Researcher: The target is a sensory transduction regulator from Aquimarina, possibly a single domain of it: MKTIILMLCMAFTMPMINAQTSSNSKVTVNYSSDDTGGKGYKVNISISNTDDTYTLKASFPSHKTDEVKKFLNNHLEAKMSKVYGSYAWNYNSKGEEGYKVKLRKGKLSVYLDKEALSIDLLEDLIDAFSDLRDLIKDK

The starting binder is a nanobody: QLQLVESGGGLVQAGGSMRLSCAASRNIVNFVVGWHRQAPGKQRELVAKIEGTSTDYADSVKGRFTISRDNTKNTVYLQMNSLKVEDTAVYYCAAVDDEDMEFYWGQGTQVTVSS

Modelled complex:
């Protein structure tokens, strides 16, 4: 849900948070294929986009996992690490966590720290994750 | 947060046995937990893992090593029998949480097998 703060600067709140006027939104997308054969394609995607962070959590049919992994390897500059069939891409900037992307069979978790990432990189990543959502949704 | 502490390493003669323990700071029932090892100059490799009742082993240790879990003590064990010089390595306990998918690593314990 997007929170829109009305700028009534005469009150005791909004002008004092000059660089920090915030708008928070959360979008949850759940869908499944309408399949009379009893085998559905189910995807759940939850996105939280605040002034400070972007998070994306997805669950999807496990057969898409390899395709998602290849996409992430092609779009993320961080080195992939692997433990027990789980994959992680961690990018640190200026001694702080810039992003963390984690993939396990049928599950994806994305965290971006907007303050730690350059504007150009942040925009590229959000665009890439939009493309990734389309990939996950495509049977 | 999860902390993992390995113990039980040391020096052992070839053909001997040793048991490693990995104590977790909290419940690990829903984690994949296991052991990795890194010999000098080599990449870290999976030795054994346990997920629920399912176990899996590297080919090089099958029949010699056994992984087990005691959920009442939040501890995972690696029983190592018929040890060989090539088993010499730092052994690391590692866990992956089912929900947050974080990787947790212990600090490692040295196992040295002498001929």
């Amino acid at each position: 849900m997007k929170t829109i703060i009305l700028m009534l600067c005469m009150a005791f709140t909004m002008p004092m948070i000059n660089a920090q006027t915030s708008s928070n939104s959360k979008v949850t997308v759940n869908y499944s294929s309408d399949d009379t054969g009893g085998k559905g394609y189910k995807v759940n995607i939850s996105i939280s986009n605040t002034d400070d962070t972007y998070t994306l959590k997805a669950s999807f049919p496990s057969h898409k996992t390899d395709e998602v992994k290849k996409f992430l390897n092609n779009h993320l500059e961080a080195k992939m690490s692997k433990v027990y069939g789980s994959y992680a891409w961690n990018y640190n900037s200026k001694g702080e966590e810039g992003y963390k992307v984690k993939l396990r069979k049928g599950k994806l978790s994305v965290y971006l720290d907007k303050e730690a990432l350059s504007i150009d990189l942040l925009e590229d990543l959000i665009d890439a994750f939009s493309d990734l959502r389309d990939l996950i949704k495509d049977k | 947060q999860l902390q993992l502490v390995e113990s039980g390493g040391g020096l052992v003669q070839a053909g001997g046995s040793m048991r490693l323990s990995c104590a977790a700071s909290r419940n690990i029932v829903n984690f994949v937990v296991g052991w990795h090892r890194q010999a000098p100059g080599k990449q870290r490799e999976l030795v054994a893992k346990i997920e629920g009742t399912s176990t899996d082993y590297a080919d090089s240790v099958k029949g010699r090593f056994t992984i087990s879990r005691d959920n009442t003590k939040n501890t995972v064990y690696l029983q190592m029998n018929s040890l060989k010089v090539e088993d010499t390595a730092v052994y690391y306990c590692a866990a992956v949480d089912d929900e947050d998918m974080e990787f947790y690593w212990g600090q490692g314990t040295q196992v040295t097998v002498s001929s």

Where do they meet?

Modeller: On target strands spanning S81 to A88 and K100 to S109, with Y84 in a loop. Binder residues from CDR1, CDR2, CDR3 and the framework surround that tyrosine, and CDR3 also lies against the strands. Numbering is sequential along each chain, with no antibody scheme. All the structures and outcomes here are computed predictions, untested by experiment.

Researcher: What does K49V+E102R do? The binder's K49, in CDR2, rests against target Y84, and its E102, in CDR3, forms salt bridges with target K100 and K102.

Modeller: Computed binding goes down sharply, and no reliable pose emerges. Arginine probably meets repulsion from the two lysines, though shortening residue 49 may also cost something. The starting design remains the current lead.

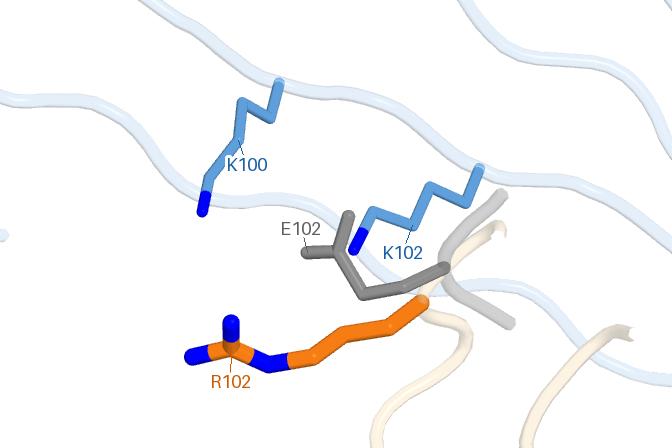
E102R beside target K100 and K102, with the old side chain gray, the new one orange and target residues blue. Here and below, any dashes link polar atoms that lie close in one sampled model; the text follows the consensus of the predictions, so the two can differ.

Researcher: And A94L+F103T, both in CDR3? Binder A94 touches target Y84 and hydrogen-bonds to it through the backbone, while F103 covers target S81 to V83 and S86 to A88.

Modeller: Predicted affinity falls. The mutant's placement is uncertain, but leucine could crowd the tyrosine, and threonine offers the strands much less surface than a phenyl ring.

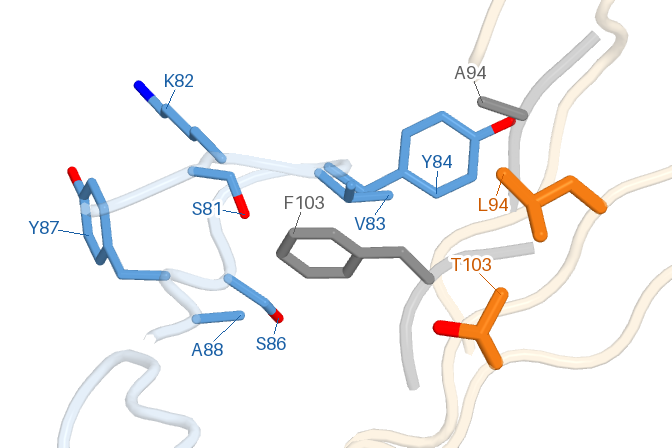
F103T and A94L with target S81 to Y84 and S86 to A88.

Researcher: A94V+M101S changes that same alanine, along with the CDR3 methionine lying across target K102 to R104 and K107 to S109. How does it fare?

Modeller: It is disfavored by the calculation, with no trustworthy contacts to inspect. Serine may be too short to span those strands, or branched valine too wide beside target Y84.

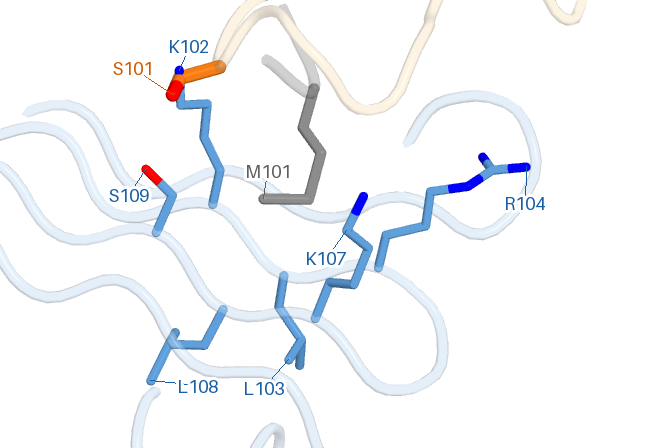
M101S laid onto the earlier design's pose, near target K102 to R104 and K107 to S109.

Researcher: What about V96D+M101Q? Alongside the methionine, it replaces a CDR3 valine touching target V83 and Y84.

Modeller: Computed binding goes down, and the pose is unresolved. Both mutations make nonpolar contact residues polar, so the cost of shedding water is a plausible explanation.

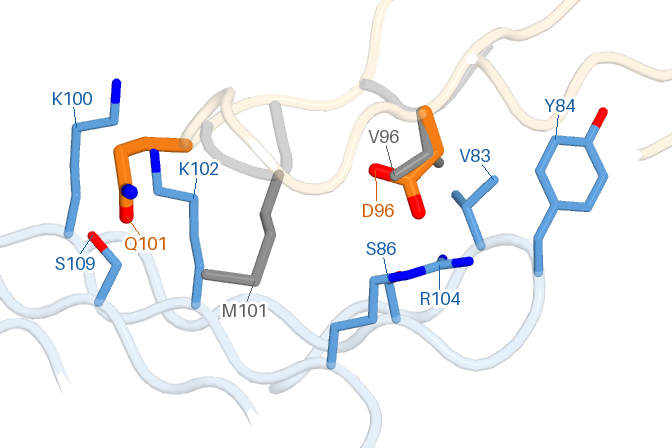
M101Q and V96D laid onto the earlier design's pose, with target V83, Y84, K102 and R104.

Researcher: And D98S+M101L? In CDR3, D98 only grazes target R104 and K107, while M101 lies against both.

Modeller: Predicted affinity falls steeply, without a dependable pose. Leucine is nonpolar too, so methionine's unbranched shape may matter, but the effect of D98S cannot be separated out.

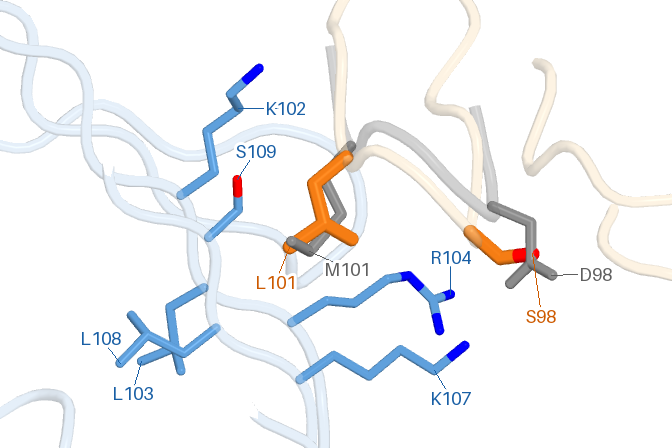
M101L and D98S near target K102, R104, K107 and S109.

Researcher: How does V96A+D98K do? It replaces the valine on target V83 and Y84, and that lightly engaged aspartate.

Modeller: Computed binding goes up, and this mutant becomes the current lead. Alanine keeps target Y84 but leaves V83, lysine just brushes target R104, and the binder's framework L46 loses its contact with the tyrosine. These contacts don't explain the gain, particularly with a positive charge arriving near an arginine.

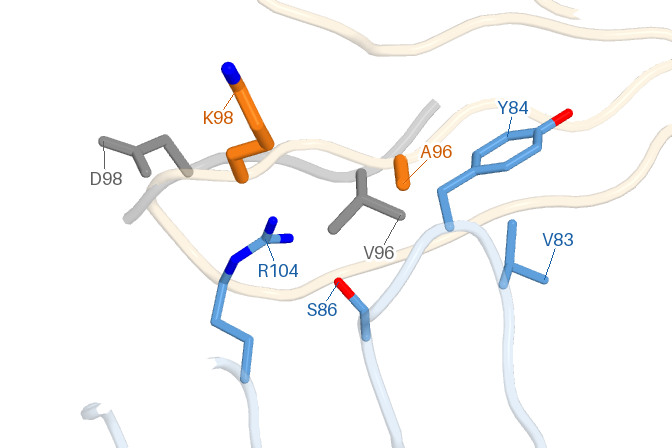
V96A and D98K with target V83, Y84, S86 and R104.

Researcher: What happens with V32I on top of that? This CDR1 valine sits against target Y84.

Modeller: Predicted affinity rises, so I32 joins the current lead. It touches the same tyrosine, and as the only mutation it earns the credit. Its extra carbon probably fills the space better while preserving valine's branching near the backbone.

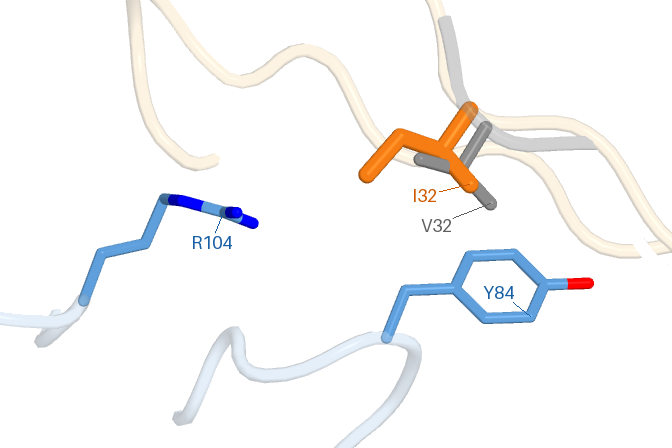
V32I beside target Y84 and R104.

Researcher: And I32F+G34F? That replaces the new isoleucine and a CDR1 glycine whose backbone hydrogen-bonds to target Y84.

Modeller: The pair is strongly disfavored by the calculation, which cannot place the binder with confidence. Two added rings likely overfill the space around the tyrosine, though either might be enough.

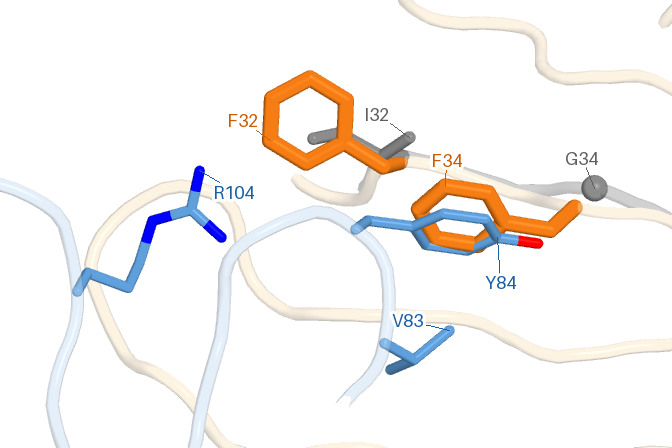
I32F and G34F laid onto the earlier design's pose, with target V83, Y84 and R104.

Researcher: What of D100N+E102D? In CDR3, D100 makes a backbone hydrogen bond to target K102, while E102 leans on that lysine and pairs with both it and target K100.

Modeller: Computed binding goes up, and both mutations enter the current lead. N100 keeps the backbone bond and D102 keeps both salt bridges. A shorter acid may have less flexibility to lose on binding, but the contacts don't show which mutation helps.

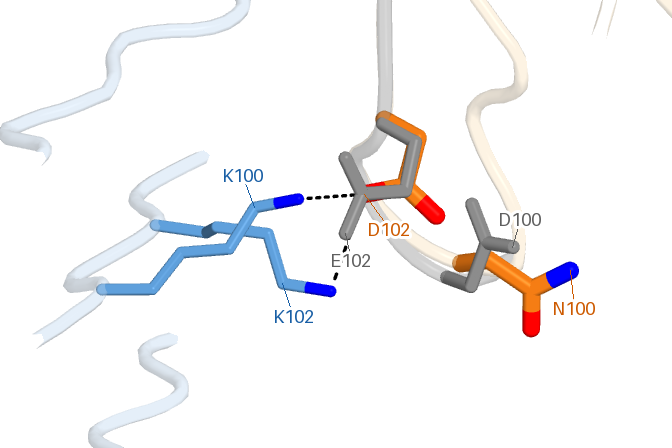
E102D and D100N beside target K100 and K102.

Researcher: How about V33M+M101D? V33 in CDR1 hardly reaches target Y84, and binder M101 now rests on target K102, R104, K107 and S109.

Modeller: Predicted affinity falls a long way, leaving no credible pose. An acid might seem suited to such basic neighbors, but lysine and arginine also have hydrocarbon stems, which methionine probably uses. V33M could contribute as well.

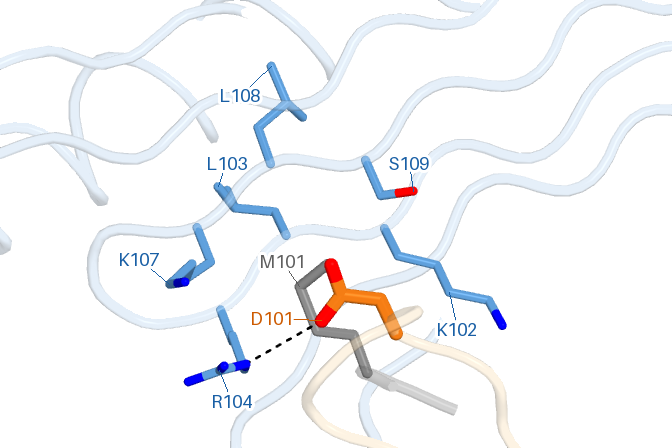
M101D among target K102 to R104 and K107 to S109.

Researcher: And K98L+M101I? Binder K98 now lies against target R104, which the methionine also touches.

Modeller: This mutant is disfavored by the calculation. L98 still meets target R104, while I101 keeps target K102, R104 and K107, gains L103 and L108, and loses S109. Branching at 101 may fit less well, or the lysine may be missed.

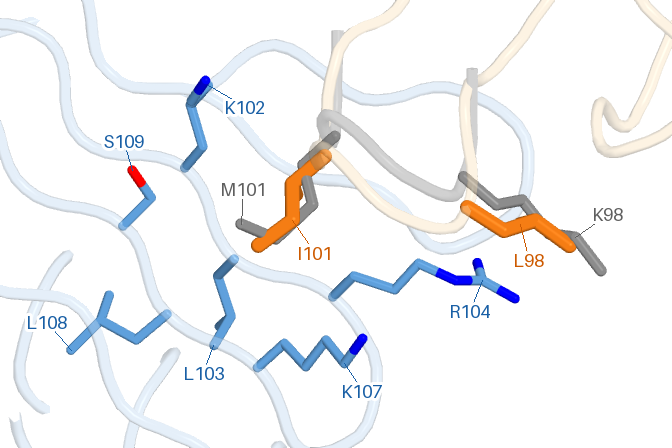
M101I and K98L with target K102 to R104 and K107 to S109.

Researcher: What does F103L do alone? The binder's ring spans target S81 to V83 and S86 to A88.

Modeller: Computed binding goes down sharply. Leucine retains only target V83. Elsewhere, binder D102 loses its salt bridge to target K100, and framework W105 comes away from target V83. The broad, flat ring seems both to cover the strands and to hold its neighbors in place.

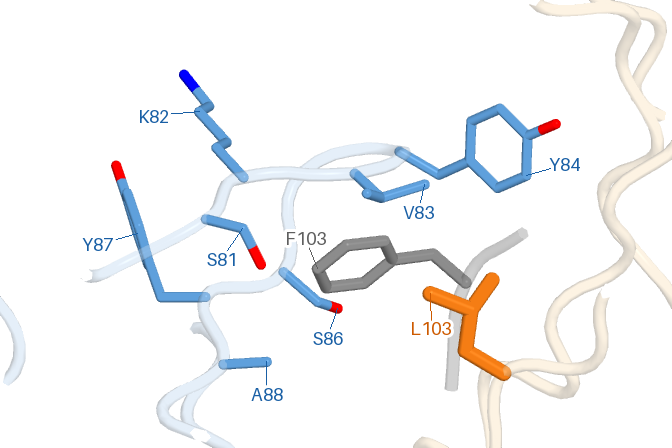
F103L against target S81 to Y84 and S86 to A88.

Researcher: And A95M+F103Q, changing that ring and a CDR3 alanine in marginal contact with target Y84?

Modeller: There is a large fall in predicted affinity. M95 stays marginal. Q103 touches target V83 and hydrogen-bonds to target S81 and the backbones of S81 and S86, while binder D102 loses target K100. The new polar bonds apparently don't replace the ring's packing, although M95 may carry its own cost.

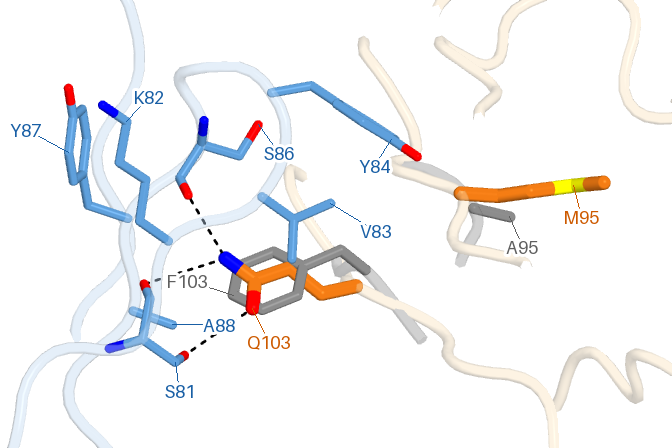
F103Q and A95M with target S81, V83, Y84 and S86.

Researcher: I32L+A94V alters two binder side chains that touch target Y84. What is the result?

Modeller: It is heavily disfavored by the calculation, and the binding geometry is uncertain. Moving the branch at 32 or adding bulk at 94 could spoil the fit around the tyrosine.

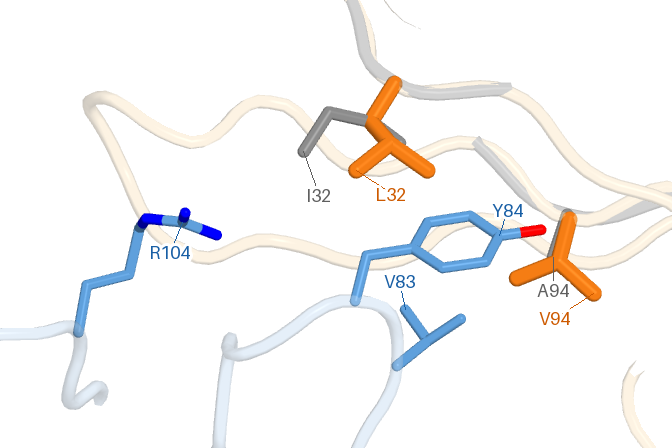
A94V and I32L laid onto the earlier design's pose, with target V83, Y84 and R104.

Researcher: What about A94S+M101D, at the alanine beside target Y84 and the methionine on the basic strands?

Modeller: Computed binding goes down a great deal, with no reliable pose. Both mutants carrying M101D fare very poorly, which suggests that a short acid is unsuitable there, though neither isolates it.

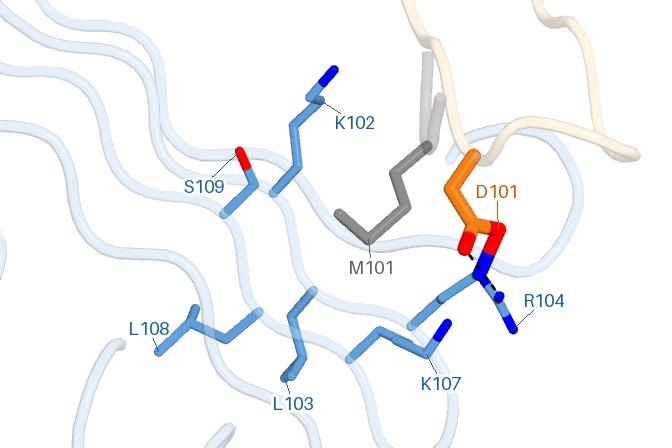
M101D near target K102, R104, K107 and S109.

Researcher: And A96V+K98L? Binder A96 touches target Y84, and K98 touches target R104.

Modeller: Predicted affinity falls. Yet V96 regains target V83, L98 keeps target R104, binder L46 returns to target Y84, and binder E99 adds a backbone hydrogen bond to target K107. The contacts don't account for the decline, so added contacts alone are a poor guide.

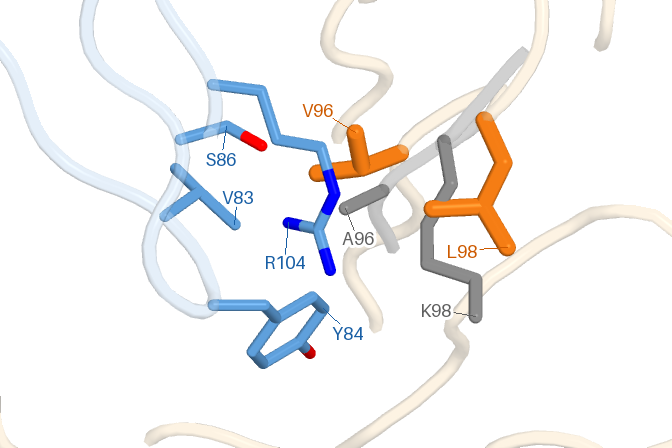
A96V and K98L with target V83, Y84, S86 and R104.

Researcher: How does M101Q+F103V fare? It changes the methionine on the strands around target R104 and the ring on those flanking target Y84.

Modeller: Computed binding goes down steeply. Q101 touches target K102 to R104 and hydrogen-bonds to the backbone of target L103, while V103 reaches only target V83. The binder's K98, D102 and W105 lose target R104, K100 and V83, respectively. Reduced nonpolar coverage probably loosens CDR3, consistent with F103L alone.

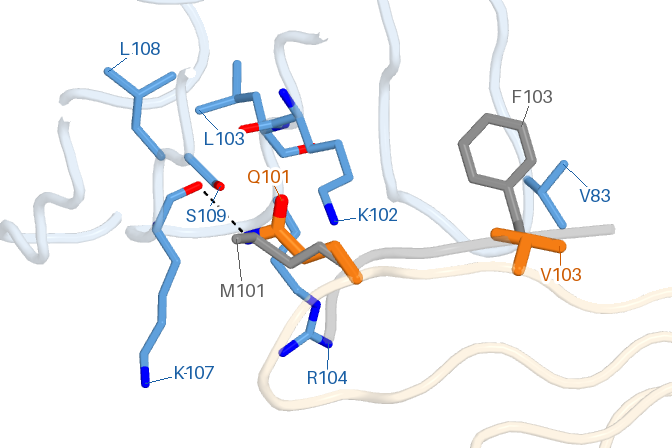
M101Q and F103V with target V83, K102, L103 and R104.

Researcher: Which design ranks highest overall?

Modeller: The current lead, carrying V32I+V96A+D98K+D100N+E102D. Its predicted affinity is far above that of the start, and its interface is modelled with confidence. Its sequence is: QLQLVESGGGLVQAGGSMRLSCAASRNIVNFIVGWHRQAPGKQRELVAKIEGTSTDYADSVKGRFTISRDNTKNTVYLQMNSLKVEDTAVYYCAAADKENMDFYWGQGTQVTVSS

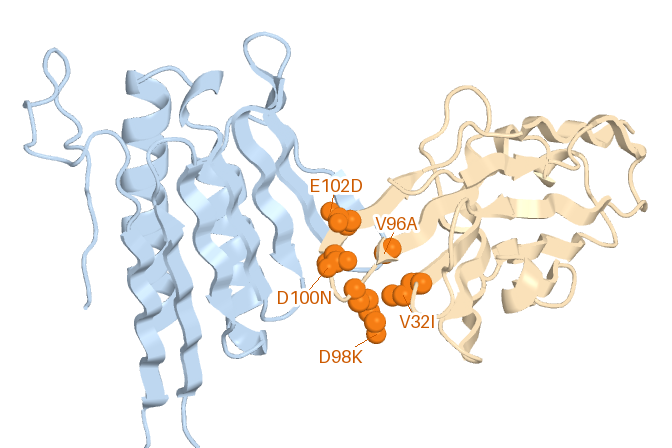
The whole final complex, with the target pale blue, the binder pale orange and the side chains that differ from the start as orange spheres.

Researcher: So what does this target want from a binder?

Modeller: The predictions favor a close fit around target Y84, supplied by binder I32, G34, H36, K49, A94 and A96, with hydrogen bonds from H36 and the backbones of G34 and A94. Isoleucine is preferred to valine at 32. Small residues look safest at 34, 94 and 96, although that evidence comes from paired mutations.

Along the strands, they favor phenylalanine at binder 103, supported by W105, and methionine at 101 against the target's basic side chains. An acid at binder 102 pairs with target K100 and K102. Binder K98 and N100 belong to favored pairs, but their separate contributions are unknown.

The calculations argue against crowding the target's tyrosine, facing its lysines with a positive charge at binder 102, or trading the ring at 103 for a smaller or polar side chain. Every mutant replacing M101 is also disfavored, always alongside another mutation, so a long, flexible, nonpolar side chain is the best-supported choice there.